The target was a glyoxal reductase from Alloscardovia, possibly a single domain of it, with the sequence: MPKTTPNTTHPHTLLLRNGVRIPALGFGTFQPSASAGEGISDETAEDAVFEALKVGYRLIDTAAFYQTEGAVGRAVRRAQDELGIAREEIFVTSKLWVTDTTYDGALRAYDRSLERSGLDYLDLYLIHNPMHDVFGAWRALTELYTAGRVKSIGVSNFRVLGSRTSLCSARLLRT

The starting binder was a nanobody (VHH) with the sequence: EVQLVESGGGLVQAGGSLRLSCVASGIDISGDELAWYRQPPGNERDWVATIYGSRVAYADSVKGRFTVSRDNAKNTLYLQMNSLEPEDTATYYCWDEYYRIWGQGTLVTVSS

Predicted complex (target, then binder):
């Protein structure tokens, strides 16, 4: 994706096929570096997400595997309380982990992601890895989407070759 | 050219050890979410282990026996496999989640 300065008054969006708008500029929540010399704390992740929202990011990327879903939820609440940014202005993406990539696993994993984050819904729920019972997992995600329990679903498939910049993308896949 | 190349597979007796390597070229895998998968003969590819920064996770079937690690200076992902069992027989693949590419695989055969 192209480099842009966040637009806090009228952020750029991309329109998904289901009419959902996704912000073009996103913030990833993984803080992986062991080279930092200290472990990654929930407070550090929460503060980073909060500061990203403060400077105008509106797409927040997390995943069950990252273990940052709780930090994201807390940062979203702080942004609502302290910055006046409504929940619907914030696009939160999370991802189904590989061990939960089955029909029943995906249904349970979505509920656990909401529980960990404290959010009432996710804007986008993605299959993280394209392995195991992907069709069963997709069926479960489709049911969540159709029931209105998640705004959009997809498979994590965005890639920029030769670049370390990771940008979240999604598409609605038909069943 | 962008590729991942696995090596270190071979024939080993049950109880033995092997160390697999996955060397990346044409891309820098430092900081990427990296994983090992395996495909037993006649079966689908199964997740084995993932490393992303300091965070590691293992499939239940390999916990305590396998260790995933990385050497960013060598652009290499490793899998140390100890206490091998015949059920570990498979072609082992490395996976880079960021680039969404597979290696070619290296065959591990564990004889009883």
């Amino acid at each position: 994706m192209p480099k842009t300065t966040p637009n806090t008054t009228h952020p750029h969006t991309l329109l998904l096929r289901n009419g959902v708008r996704i912000p073009a500029l996103g913030f990833g929540t993984f803080q992986p570096s062991a080279s930092a010399g200290e472990g990654i704390s929930d407070e550090t992740a929460e503060d980073a997400v909060f500061e990203a929202l403060k400077v105008g990011y509106r797409l927040i990327d997390t995943a069950a595997f990252y273990q940052t879903e709780g930090a994201v939820g807390r940062a979203v609440r702080r942004a609502q309380d302290e910055l006046g940014i409504a929940r619907e202005e914030i696009f939160v993406t999370s991802k189904l982990w590989v061990t939960d990539t089955t029909y029943d696993g995906a249904l349970r994993a979505y509920d656990r992601s909401l529980e960990r984050s404290g959010l009432d819904y996710l804007d986008l729920y993605l299959i993280h890895n394209p392995m195991h019972d992907v069709f069963g997992a997709w069926r479960a995600l489709t049911e969540l989407y159709t029931a209105g329990r998640v705004k959009s679903i997809g498979v994590s498939n965005f890639r920029v070759l030769g670049s370390r910049t990771s940008l979240c993308s999604a598409r609605l896949l038909r069943t | 050219e962008v590729q991942l190349v696995e090596s270190g597979g071979g024939l080993v007796q049950a109880g033995g050890s092997l160390r697999l390597s996955c060397v990346a070229s044409g891309i820098d895998i430092s900081g990427d979410e990296l994983a090992w998968y395996r495909q037993p003969p006649g079966n689908e590819r199964d997740w084995v282990a993932t490393i992303y920064g300091s965070r590691v996770a293992y499939a239940d079937s390999v916990k305590g026996r396998f260790t995933v690690s990385r050497d960013n200076a060598k652009n290499t992902l490793y899998l140390q496999m100890n206490s091998l069992e015949p059920e570990d027989t498979a072609t082992y693949y490395c996976w880079d989640e960021y680039y969404r590419i597979w290696g070619q695989g290296t065959l591990v055969t564990v004889s009883s």

The site combined aromatic residues (F30, F65, Y66, W97) with a loop running from H128 to H132. The binder's CDR2 lay against the aromatics, its framework covered target W97 to T99 and M131, and its CDR1 and CDR3 supplied hydrogen bonds. Residues are numbered sequentially along each chain, without an antibody scheme. All structures and binding outcomes were computational estimates, and none was measured.

## Step 1: Y99D

Binder Y99, in CDR3, only grazed target R159. With aspartate in its place, the nanobody was predicted to bind more tightly, and this variant became the current lead. D99 made no lasting contact, so direct interactions did not explain the gain, although a negative charge may suit the neighbourhood of an arginine.

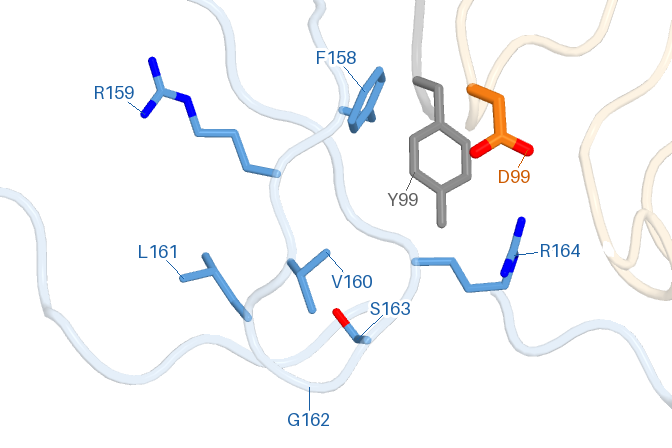
Y99D near target R159, V160 and R164, with the old side chain gray, the new one orange and target residues blue. These views use one predicted model apiece and draw its polar contacts as dashes; some don't hold up in repeat predictions, and the text doesn't count them.

## Step 2: G31D

In CDR1, binder G31 brushed target P32 and S33. Changing it to aspartate left predicted binding essentially unchanged, and the mutation was not kept. The new side chain rested against P32, but a carboxylate probably gains little from a nonpolar proline ring.

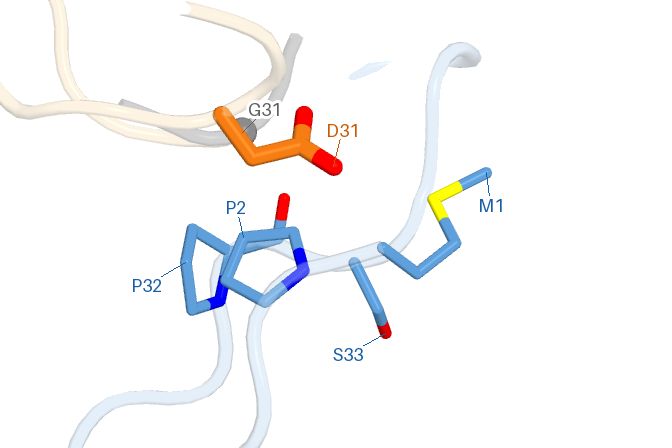
G31D beside target P32 and S33.

## Step 3: R55K and Y98G

Binder R55, in CDR2, lay against target F30, F65 and Q67 and hydrogen-bonded to the F65 backbone, while Y98, in CDR3, leaned on target R164. The double mutant was predicted to bind far more weakly and was discarded. It could not be placed reliably on the target. Lysine lacks arginine's flat guanidinium group and glycine has no side chain, so either change could have been responsible.

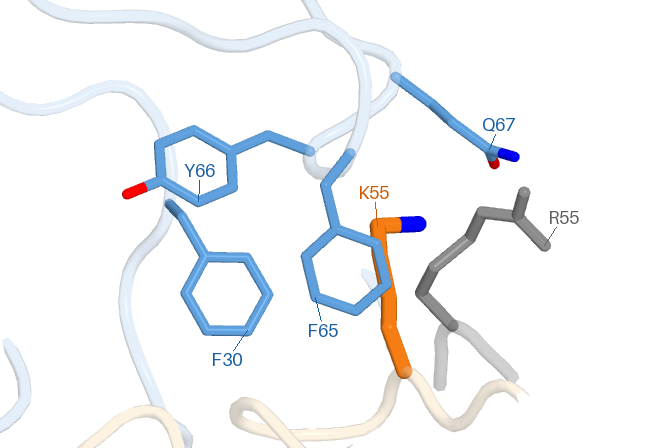
R55K with target F30, F65, Y66 and Q67.

## Step 4: E33T

Binder E33, in CDR1, touched target H128 and formed a hydrogen bond with it. Threonine here gave much weaker predicted binding, so the current lead stood. No dependable binding mode emerged. Being shorter and uncharged, threonine probably could not replace the carboxylate at the histidine.

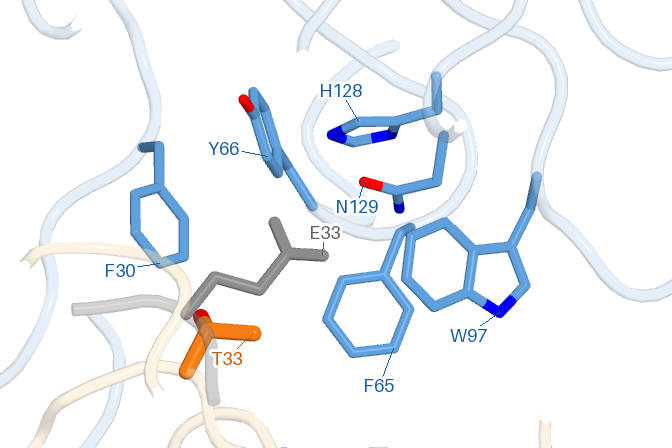
E33T near target W97, H128 and N129.

## Step 5: G53Y

The binder's G53, in CDR2, made glancing contact with target F30 and P32. The tyrosine variant was predicted to bind more weakly and was set aside. Its position on the target was uncertain, but a large ring may have crowded these neighbours or strained a turn that needed glycine's flexibility.

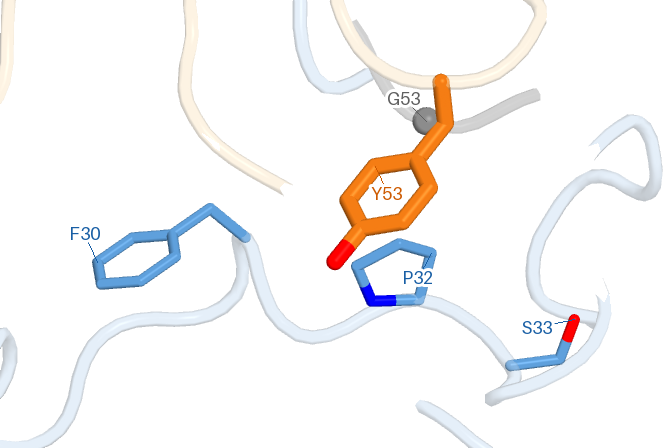
G53Y next to target F30, P32 and S33.

## Step 6: T50M

Binder T50, in CDR2, sat against the rings of target F65 and W97. Predicted binding fell sharply with methionine, which was rejected. The complex was too uncertain to assign new contacts. Methionine usually suits aromatic surfaces, which suggested that its length was the difficulty.

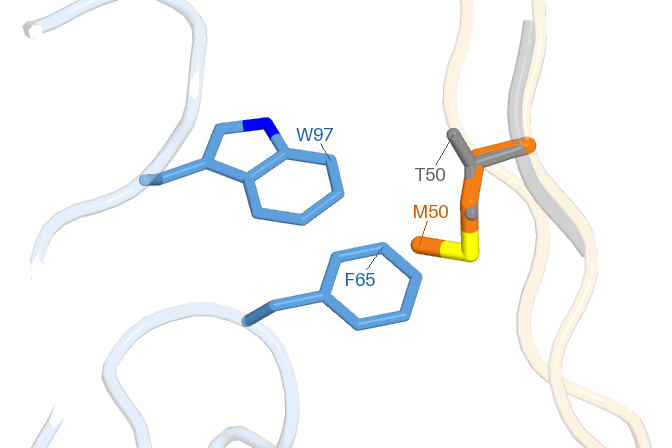
T50M, laid onto the earlier design's pose, with target F65 and W97.

## Step 7: R100S

In CDR3, binder R100 rested on target P130 and donated a hydrogen bond to the backbone of S156. The serine variant was predicted to bind more tightly and became the current lead, retaining D99.

S100 merely skimmed target N157. Elsewhere, binder W95 gained contact with target N129, while binder E97 lost its hydrogen bond to that residue. Removing the long arginine may have let CDR3 settle differently, with the new tryptophan contact outweighing the lost hydrogen bonds.

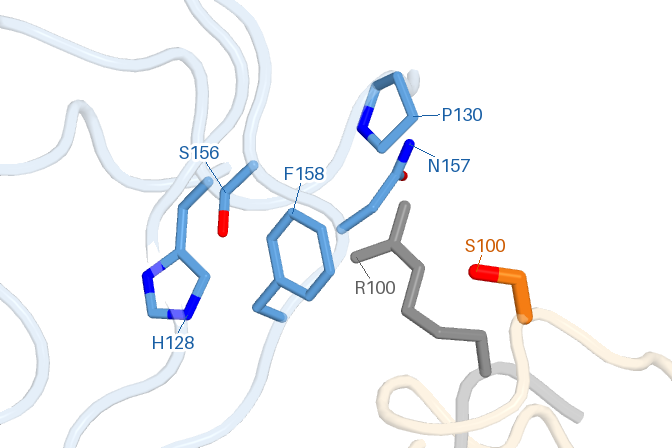
R100S near target P130, S156 and N157.

## Step 8: T50R

Binder T50, still adjoining target F65 and W97, was changed to arginine. This variant was predicted to bind far more weakly than the current lead and was dropped. It adopted no convincing orientation. Methionine and arginine differ in charge but are both long, so limited room beside the two rings was the simplest common explanation.

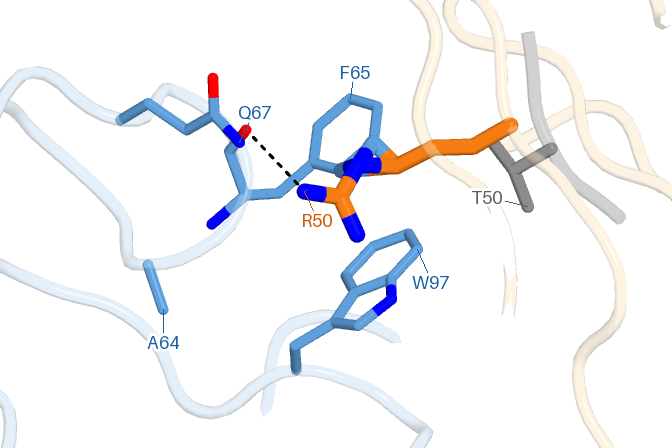
T50R among target A64, F65, Q67 and W97.

## Step 9: S54N and W95I

Binder S54, in CDR2, lightly touched target G37, and W95, in CDR3, lay against target N129. Together the mutations greatly weakened predicted binding, and neither was carried forward. The modelled complex was unreliable. Isoleucine may have been unable to replace tryptophan's broad face, but an effect of the asparagine could not be excluded.

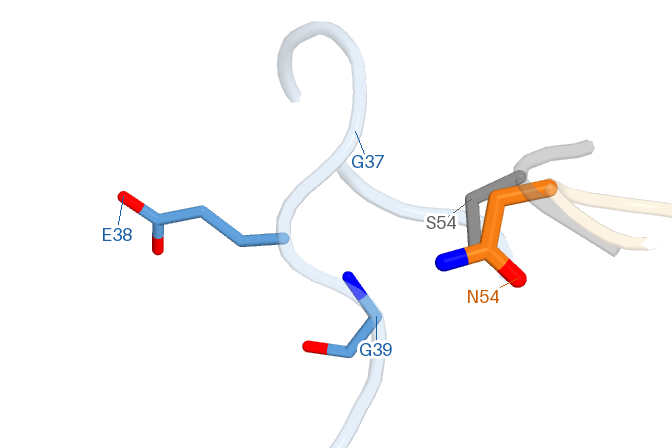
S54N beside target G37, E38 and G39.

## Step 10: A57L

The methyl group of binder A57, in CDR2, met target F65. With leucine, the nanobody was predicted to bind much more weakly, and alanine was retained. No trustworthy placement was found. Alanine probably already filled the available space, so a larger hydrophobic group would have pushed the partners apart.

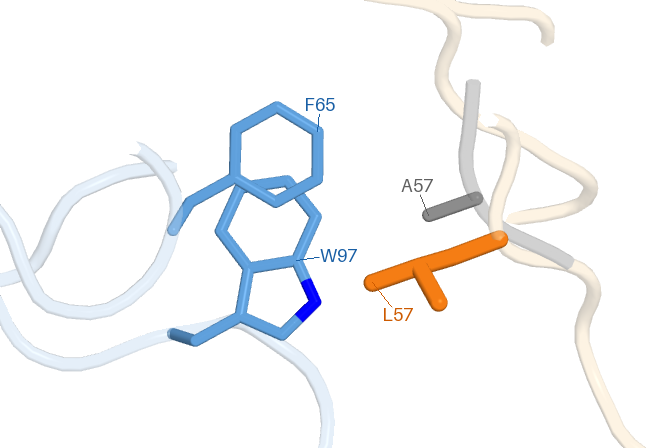
A57L with target F65 and W97.

## Step 11: R55W

Binder R55, which spanned target F30, F65 and Q67, was replaced by tryptophan. The result was a large loss of predicted affinity, leaving the current lead in place. The variant's contacts could not be established. A rigid indole may have fitted poorly where arginine combined a flexible stem with a flat, polar tip. The lysine in step 3 also lacked that tip, though it was never tested alone.

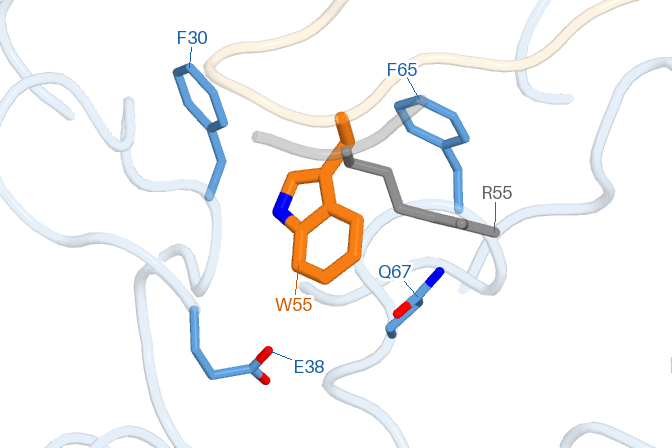
R55W among target F30, E38, F65 and Q67.

## Step 12: Y52K and V56I

Both mutations lay in the binder's CDR2, where Y52 contacted target F30, F65 and Y66, and V56 had no persistent partner on the target. The pair was predicted to bind more tightly and joined D99 and S100 in the current lead.

K52 kept the contacts with F30 and F65 and formed a hydrogen bond to Y66, despite bringing its positive charge close to target R159. Lysine can lay its hydrocarbon stem along rings while its amine reaches a hydroxyl. I56 remained out of regular contact but might have steadied the loop, and the two contributions could not be separated.

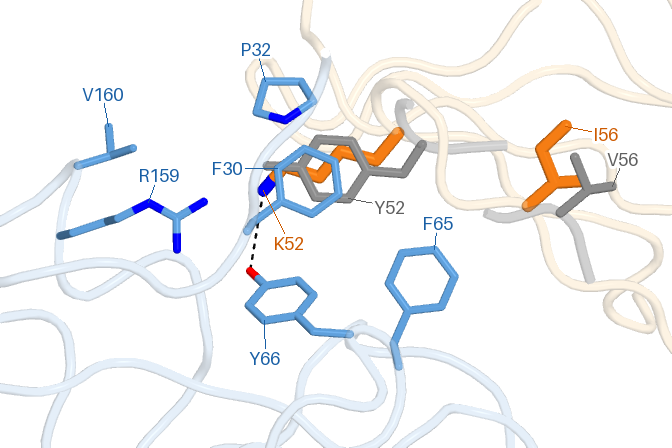
Y52K and V56I with target F30, F65, Y66 and R159.

## Step 13: E33R and K52R

Binder E33 now hydrogen-bonded to both target H128 and N129, while K52 touched F30 and F65 and bonded to Y66. Arginine at both positions gave far weaker predicted binding, and the pair was abandoned. No credible complex resulted. Charge reversal at position 33 was a plausible cause, given step 4, but the bulkier group at 52 may also have contributed.

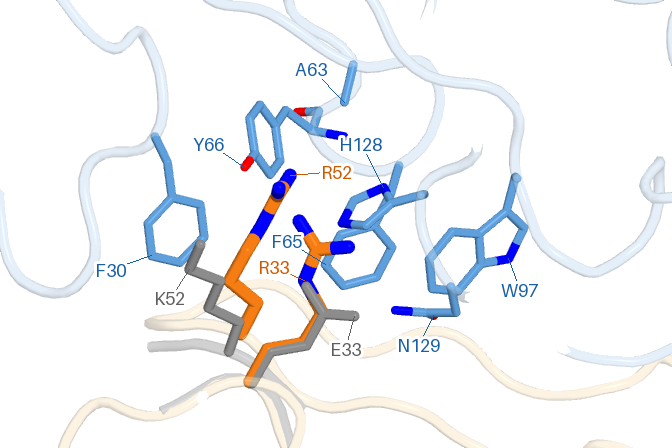
E33R and K52R, laid onto the earlier design's pose, near target F65, Y66, H128 and N129.

## Step 14: E33V

Valine replaced binder E33, the hydrogen-bonding partner of target H128 and N129. It was predicted to bind far more weakly and was not adopted. The binding mode was unresolved, but a short, nonpolar side chain could have supplied neither hydrogen bond.

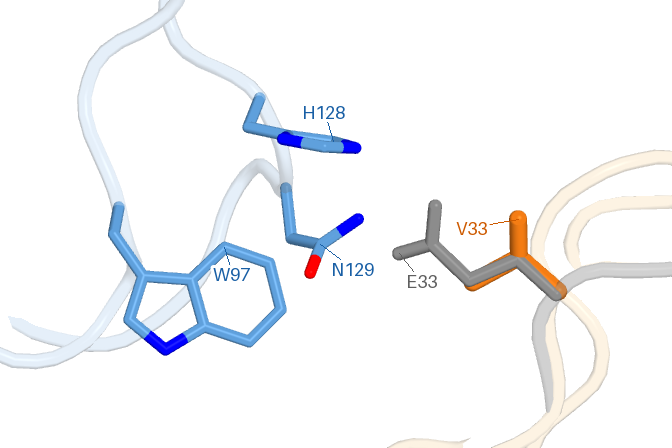
E33V, laid onto the earlier design's pose, with target W97, H128 and N129.

## Step 15: E33K

Binder E33, with the same contacts to target H128 and N129, was changed to lysine. Predicted affinity dropped steeply, and glutamate stayed. The variant could not be positioned with confidence. Lysine has ample reach but is positive and cannot accept hydrogen bonds, suggesting that length alone was insufficient.

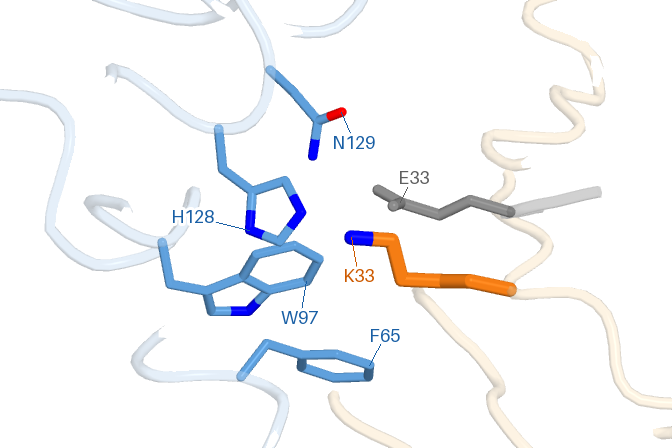
E33K near target F65, W97, H128 and N129.

## Step 16: E33S

Serine was substituted for binder E33, opposite target H128 and N129. This variant was predicted to bind much more weakly, so the current lead was unchanged. Its placement was again doubtful. A small hydroxyl apparently could not stand in for glutamate, and every replacement tried here had lacked a carboxylate.

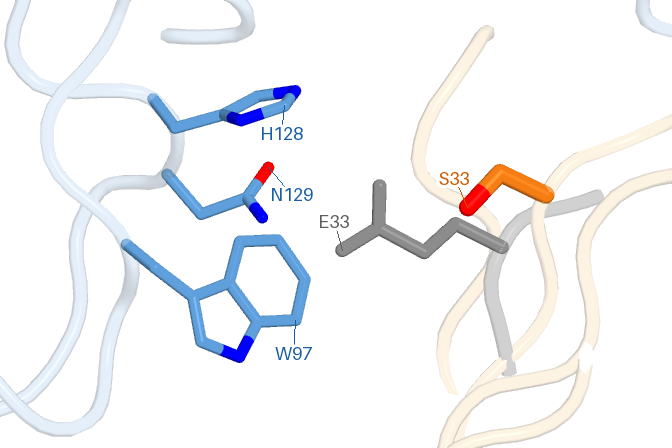
E33S facing target W97, H128 and N129.

## The final design

The best design came from step 12 and carried Y52K, V56I, Y99D and R100S. It was predicted to bind far more tightly than the starting nanobody, with moderate confidence in the modelled interface.

Its sequence was: EVQLVESGGGLVQAGGSLRLSCVASGIDISGDELAWYRQPPGNERDWVATIKGSRIAYADSVKGRFTVSRDNAKNTLYLQMNSLEPEDTATYYCWDEYDSIWGQGTLVTVSS

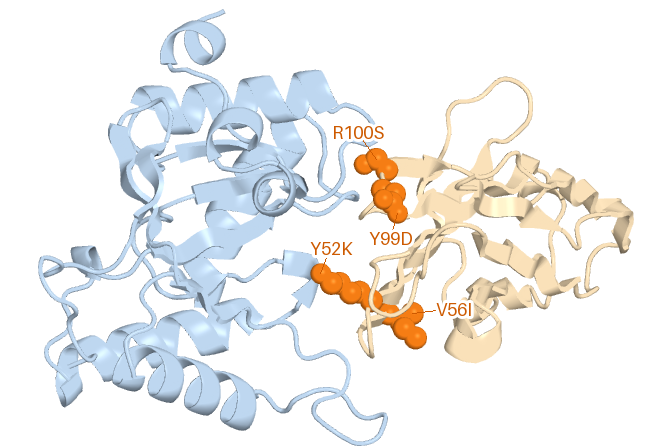
The whole final complex, with the target pale blue, the binder pale orange and side chains that differ from the start as orange spheres.

## What the target wants from a binder

The predictions favored glutamate at binder position 33, where a long, acidic side chain could hydrogen-bond to target H128 and N129. Against target F65 and W97 they favored compact residues, threonine at 50 and alanine at 57. The target's F30 and F65 were also covered by long side chains with polar tips: arginine at 55, bonding to the F65 backbone, and lysine at 52, bonding to Y66, although the lysine was assessed only together with I56.

Binder aromatics completed the modelled interface, with W47 on target W97 to T99, Y37 and W102 on M131, W95 along N129 to M131, and Y98 on V160. None of these was mutated alone, so their individual importance remained uncertain. At binder positions 99 and 100, aspartate and serine were favored over the larger originals despite making little direct contact.

The changes to avoid, on these predictions, were removing the carboxylate at 33, enlarging 50 or 57, and introducing a bulky ring at 53 or 55.